# Substitutions in a minibinder against an endonuclease

The target is an endonuclease from Alphaproteobacteria, or possibly one domain of it.

Target sequence: MAREYFVYILASQRNGTLYVGVTSDLSRRVWEHREGSSSGFTRKYGVTRLVCYESFQDIGDAIRREKVLKRWRRVWKLELIEAENPQWLDLYETLNC

Starting binder, a 63-residue minibinder: HHHHYYGGYGEDDDNYQPTEEDVENAARAFARLLRRGNSSEATIRAYYRLLLRFIREYRRALQ

In silico complex, binder last:
Amino acid sequence: MAREYFVYILASQRNGTLYVGVTSDLSRRVWEHREGSSSGFTRKYGVTRLVCYESFQDIGDAIRREKVLKRWRRVWKLELIEAENPQWLDLYETLNC
Amino acid sequence: HHHHYYGGYGEDDDNYQPTEEDVENAARAFARLLRRGNSSEATIRAYYRLLLRFIREYRRALQ
């Protein structure tokens, strides 16, 4: 069975605090961040807006992408976000139609 | 209390130099975008600009 893996970026607001993560269940993982039930950092600092995500077939590739993005300069992450989401819309709602 | 963090656990190093891994990673991201097949011209251009930046910066760092 093919599985999907996601590398995602959460933001507190436009040009705000960013969080990079990886998951096999994007909708559930982002929901957990929003409810404050899974991570002290994102709950504590209000980093809950899903502003970017990328899909992978291979977990090794997803983990490598996550590690790379975590060390990028902030301006590069901002450019990545704005490539598809220049308005910094919360994409969470699009995951549930 | 201060709750503002740049990128959480990311580096804020203006002098960080792209590595070969960064170039390869950006190239794979561009390829994934193209395989998806439904991206706007603006999105494709933005990913391509990121890839070109890493190639240019990496080659400069080798000098």

The site is largely helical. The target offers a nonpolar patch made of V68, W72, W76, L80 and A83, bordered by basic R65, R71 and R73 and acidic E54, E79 and E84. The binder meets it with its second and third helices and the loop-rich stretch before them.

All structures and effects on binding described here are computed, and none has been tested experimentally. Each design alters the incumbent, the best binder so far.

## Design 1: G7→D and D13→N

Would G7→D with D13→N be a step backward?

Result: No, the prediction is more like standing still. Binder position 7 trades a glancing contact with target L18 for one with K70, while position 13 still only brushes target R73. The pose shifts, and binder D22 loses its hydrogen bond to target W72 at no evident net cost. The starting binder remains the incumbent.

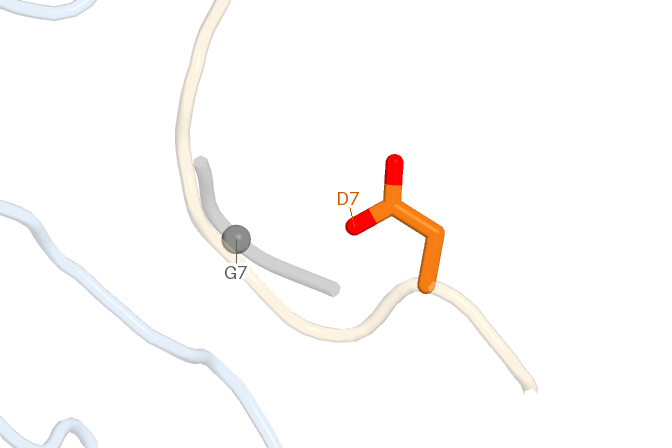
G7→D, with the old binder laid onto the new pose, the old side chain gray and the new orange; target residues, blue in other close-ups, are too distant to draw. Only one of the repeated predictions is pictured each time, with dashes for its possible hydrogen bonds; some don't hold up in repeat predictions, and the text doesn't count them.

## Design 2: A29→K, R36→L and T43→Q

Verdict on A29→K, R36→L and T43→Q?

Result: Strongly detrimental in the prediction, with no reliable pose. In the incumbent, R36 forms a salt bridge with target E84, and T43 hydrogen-bonds to the backbone of target A83. Leucine cannot keep that bridge, and lysine at 29 would bring positive charge near target R65. Any of the three could be responsible.

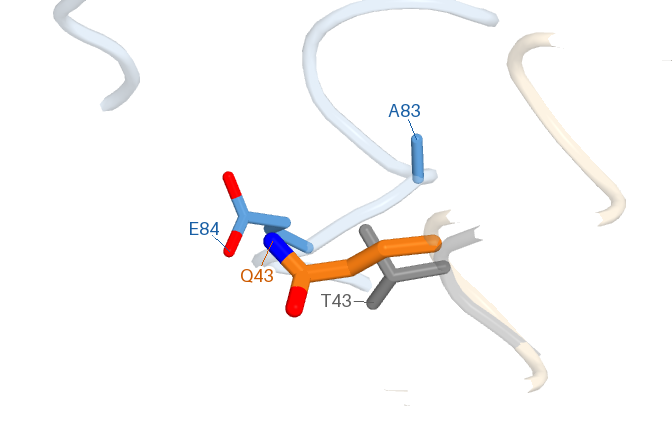
T43→Q, laid onto the earlier pose, beside target A83 and E84.

## Design 3: A29→P and R36→H

Which is predicted to bind more tightly, the incumbent or the variant with A29→P and R36→H?

Result: The incumbent, by far, and the variant cannot be placed with confidence. Binder A29 only grazes target R65, but it sits within the second helix, which proline would probably distort. Histidine at 36, shorter than arginine and mostly neutral, is also a poor partner for target E84.

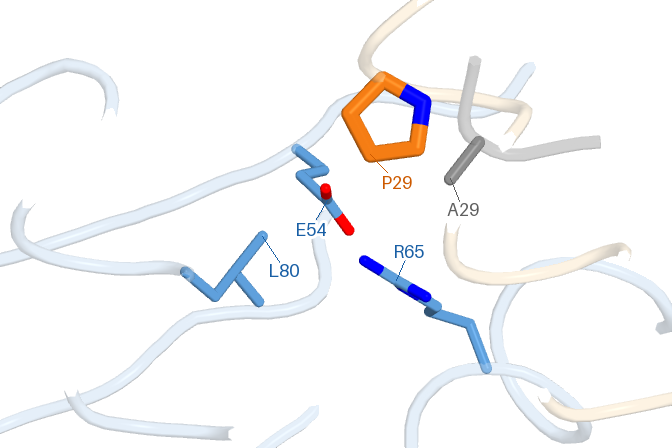
A29→P with target E54, R65 and L80.

## Design 4: H4→S and A26→L

Is the version with H4→S and A26→L a better binder than the incumbent?

Result: Yes, it is predicted to be better, and it becomes the incumbent. Neither original residue has a steady target contact. Leucine now reaches from the second helix to target W72, while the loop serine skims target V22, T23 and R29. Covering the tryptophan is the likelier benefit, although the substitutions are not tested separately. The gain comes despite a shifted pose that costs hydrogen bonds to target R73 and E54.

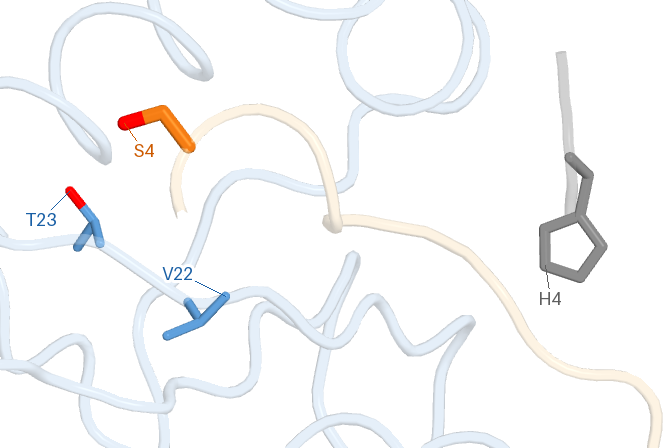
H4→S, with the old binder laid onto the new pose, near target V22 and T23.

## Design 5: E21→W and S39→H

Would E21→W with S39→H set this binder back?

Result: Yes, predicted binding worsens sharply. Tryptophan lies against target R64, R65 and V68 but gives up the glutamate's salt bridge with R71. In the shifted pose, binder N25 loses its hold on target R65 and V68, and a new bridge from binder D13 to target R71 apparently fails to compensate. Loop position 39 stays marginal.

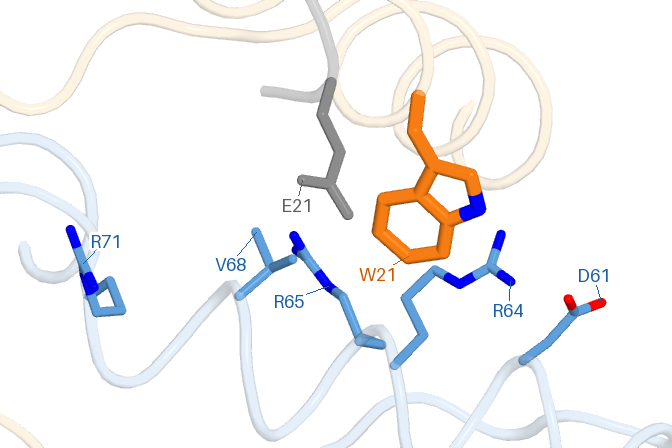
E21→W among target D61, R64, R65, V68 and R71.

## Design 6: R28→Y and L50→Q

What is the verdict on R28→Y with L50→Q?

Result: Computed to be very detrimental, leaving no trustworthy pose. The incumbent's L50, on the third helix, rests against target E79 and L80, and a polar amide may suit that spot poorly. Replacing binder R28 removes a like charge near target R64, but any benefit is hidden.

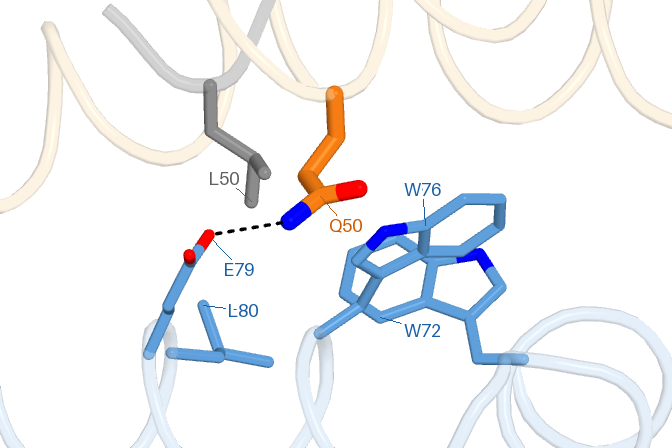
L50→Q with target W72, W76, E79 and L80.

## Design 7: H3→Y, Y16→W and R32→F

Compare the H3→Y, Y16→W and R32→F variant with the incumbent: which should bind more tightly?

Result: The incumbent, by a wide predicted margin, with the variant's placement unresolved. Binder Y16 hydrogen-bonds to target R71 and nestles against R73 and W76, where tryptophan may be too bulky. Phenylalanine at 32 cannot keep the salt bridge to target E54. Binder H3 only skims target S24, though tyrosine there could also contribute.

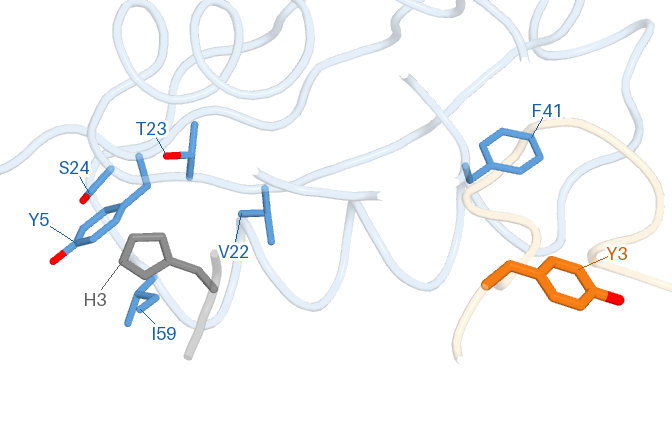
H3→Y, laid onto the earlier pose, with target Y5, V22, T23, S24, F41 and I59.

## Design 8: D14→R, R28→D and R53→Q

Could you check whether D14→R, R28→D and R53→Q make a better binder?

Result: No, the variant is modelled as much poorer and has no dependable pose. Glutamine at 53 removes the third helix's salt bridge to target E79, and arginine at 14 would sit near the like-charged target R73. Aspartate at 28 might complement target R64, but it does not rescue the combination.

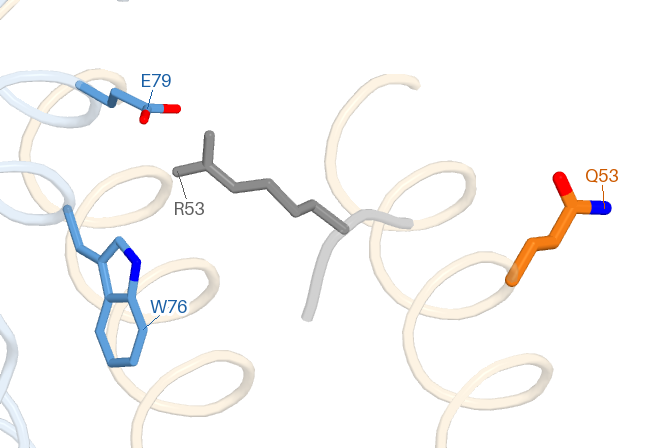
R53→Q, laid onto the earlier pose, beside target W76 and E79.

## Design 9: G8→A, E21→Q and R53→N

Would G8→A, E21→Q and R53→N be a step backward?

Result: Yes, predicted binding falls steeply, and no clear pose emerges. Neutral amides replace the binder's charged partners for target R71 and E79. Binder G8 also makes a backbone hydrogen bond with target V20, which might require glycine's flexibility. These possible costs cannot be separated.

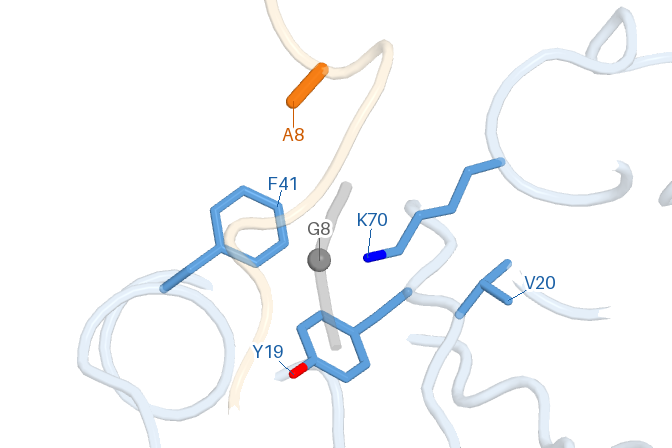
G8→A, laid onto the earlier pose, with target Y19, V20, F41 and K70.

## Design 10: R32→E and E57→Q

Verdict on R32→E with E57→Q?

Result: Neutral in the prediction, so neither is kept. Binder position 32 loses its salt bridge to target E54 but escapes repulsion from R65, stays against F56 and hydrogen-bonds to the backbone of target Q57. Binder position 57 loses only a faint contact with target W76. The shifted pose adds packing around target R65 and breaks binder R36's bridge to target E84, so gains and losses may cancel.

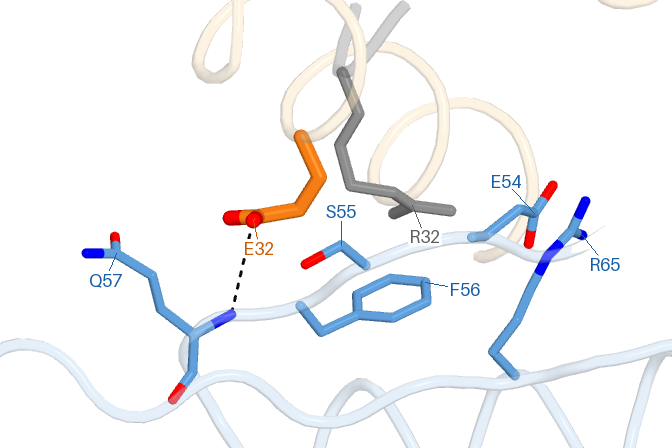
R32→E with target E54, S55, F56, Q57 and R65.

## Design 11: D12→L and L33→I

Which is expected to hold the target more tightly, the incumbent or the D12→L and L33→I variant?

Result: Neither; they look equivalent, and the incumbent stays. Isoleucine at 33 leans on target E84 as leucine does. Position 12, in the first helix, loses its hydrogen bond and packing with target R74, while binder Y6 gains contact with target F41. The lost contacts seem dispensable or easily offset.

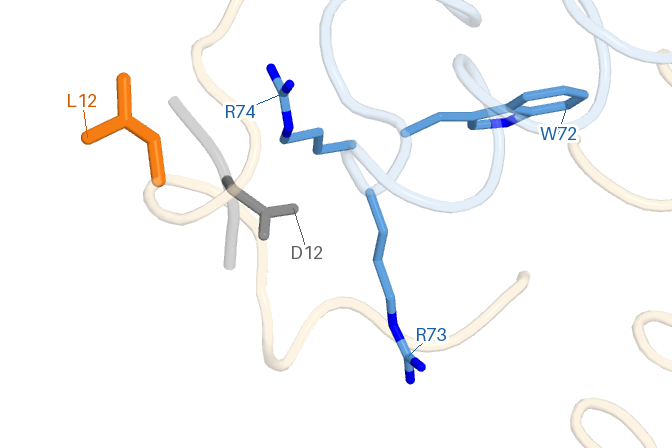
D12→L with target W72, R73 and R74.

## Design 12: Y9→T, D14→S and D22→N

Is the version with Y9→T, D14→S and D22→N the better binder?

Result: No, it is predicted to be far poorer, without a credible pose. Binder D22, on the second helix, forms a salt bridge with target R71 and a hydrogen bond with W72; asparagine keeps its shape but lacks its charge. Threonine at 9 removes a ring lying against target T17, L18 and F41, whereas binder D14 has little contact to lose.

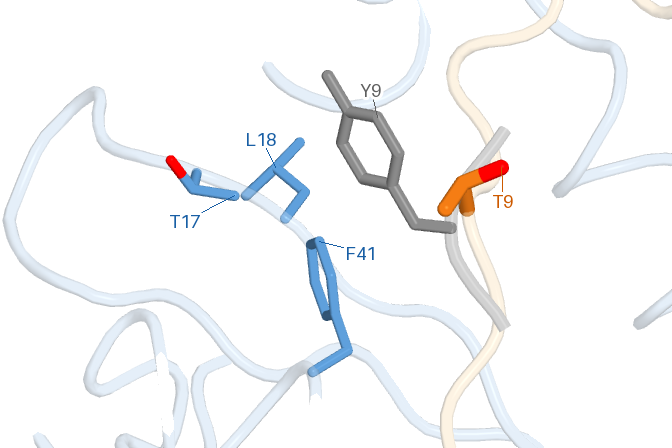
Y9→T, laid onto the earlier pose, with target T17, L18 and F41.

## Design 13: Y9→N, N25→S and F54→I

Would Y9→N, N25→S and F54→I be a step backward?

Result: No, a predicted step forward, and all three enter the incumbent. Serine at 25 keeps the hydrogen bond to target R65 and the contact with V68, and isoleucine at 54 still meets target W72 and W76. Position 9 lets go of the target, suggesting its ring is not essential. As the pose shifts, the backbones of binder D14 and Y16 bond to target R73, and binder L50 reaches target W72. Smaller side chains may allow better seating, but no single substitution can be credited.

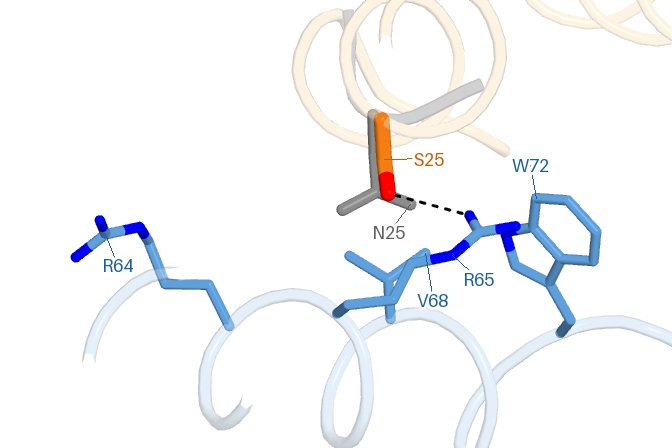
N25→S with target R64, R65, V68 and W72.

## Design 14: D13→N and L52→M

What is the verdict on D13→N with L52→M?

Result: Computed to be neutral, leaving the incumbent in place. Binder position 13 remains at the fringe of target R73, and position 52 makes no lasting target contact with either side chain. Binder E57 slips off target W76 without apparent penalty.

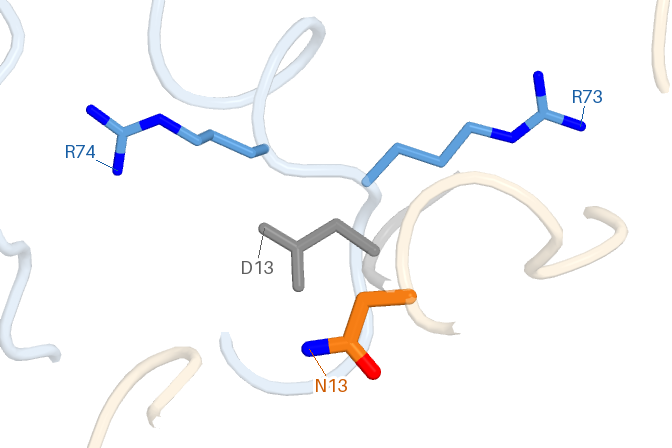
D13→N near target R73 and R74.

## Design 15: N9→K, D22→E and I54→K

Between the incumbent and the N9→K, D22→E and I54→K variant, which binds more tightly?

Result: The prediction heavily favors the incumbent and leaves the variant's pose uncertain. Lysine at 54 puts a charge where isoleucine covers target W72 and W76. Glutamate at 22 keeps its charge, but its extra length may spoil the fit to target R71 and W72. Binder N9 has no steady contact to forfeit.

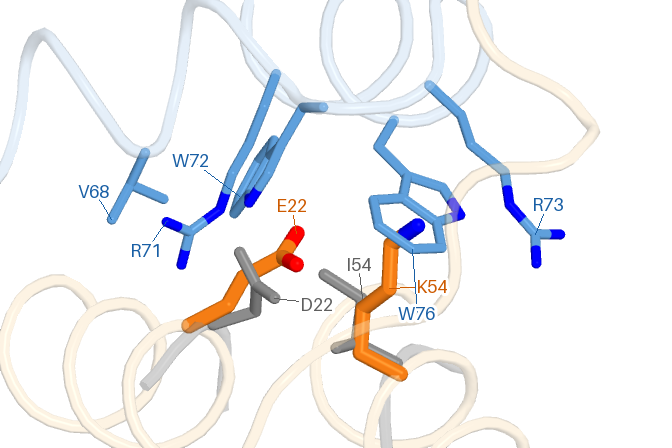
D22→E and I54→K, laid onto the earlier pose, with target V68, R71, W72, R73 and W76.

## Design 16: D13→Y, P18→Q and D22→K

Could you check whether D13→Y, P18→Q and D22→K improve on the incumbent?

Result: No, expected binding is much poorer, and no convincing pose is found. Lysine at 22 would turn attraction to target R71 into repulsion. Glutamine at 18 replaces a rigid loop proline resting on target W76, another plausible cost, while binder D13 is peripheral.

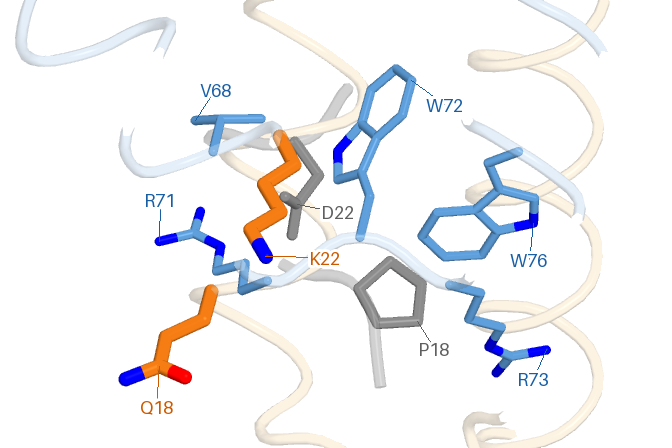
D22→K and P18→Q, laid onto the earlier pose, with target V68, R71, W72, R73 and W76.

## Design 17: G8→H and L50→Q

Would G8→H with L50→Q set the binder back?

Result: Yes, modelled binding worsens greatly, and the complex is poorly defined. In this incumbent, G8 has no steady target contact, while L50 sits among target W72, W76, E79 and L80. L50→Q has now fared badly with different partners, which suggests a need for a nonpolar side chain without proving it.

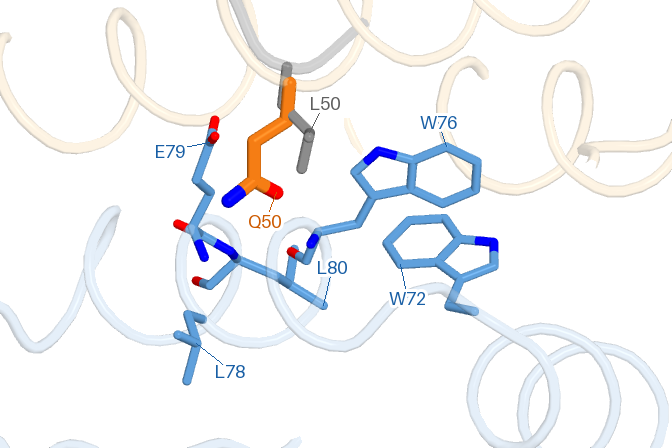
L50→Q, laid onto the earlier pose, with target W72, W76, L78, E79 and L80.

## Design 18: Y6→L and Y16→F

Verdict on Y6→L with Y16→F?

Result: Predicted to be neutral, so the incumbent stands. Phenylalanine at 16 lacks the hydrogen bond to target R71 but lies against R71, R73 and W76, suggesting that the ring matters more than the hydroxyl. Binder loop position 6 makes only light contacts either way.

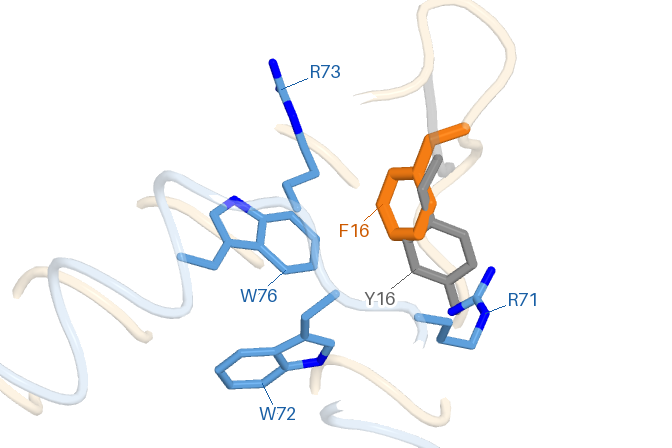
Y16→F with target R71, W72, R73 and W76.

## The best design

Design 13 is the best overall, carrying H4→S, Y9→N, N25→S, A26→L and F54→I. It is predicted to bind far better than the start, with a confidently modelled interface.

Final sequence: HHHSYYGGNGEDDDNYQPTEEDVESLARAFARLLRRGNSSEATIRAYYRLLLRIIREYRRALQ

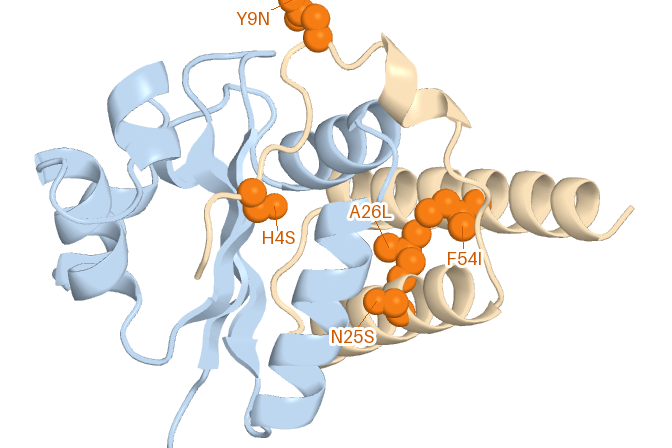
The final complex, with the target pale blue, the binder pale orange and the side chains that differ from the start as orange spheres.

## What does this target want from a binder?

The predictions favor nonpolar cover for target W72, W76 and L80, supplied by binder L26, L50 and I54, with P18 and an aromatic ring at 16 alongside. Around that patch they favor complementary charges: binder E21 and D22 against target R71, and binder R53 against target E79. A small polar residue at binder position 25 suits target R65, while binder T43 and Y47 hold the region around target A83 and E84.

The salt bridges from binder R32 and R36 appear replaceable when other contacts compensate, and binder positions 6, 7, 12 and 52 tolerate the changes tried.

The predictions disfavor designs with polar or charged residues at binder positions 50 and 54, replacements for D22, loss of charge at 21 or 53, or lysine or proline at 29. Each of these comes with other substitutions, so its individual cost remains an inference.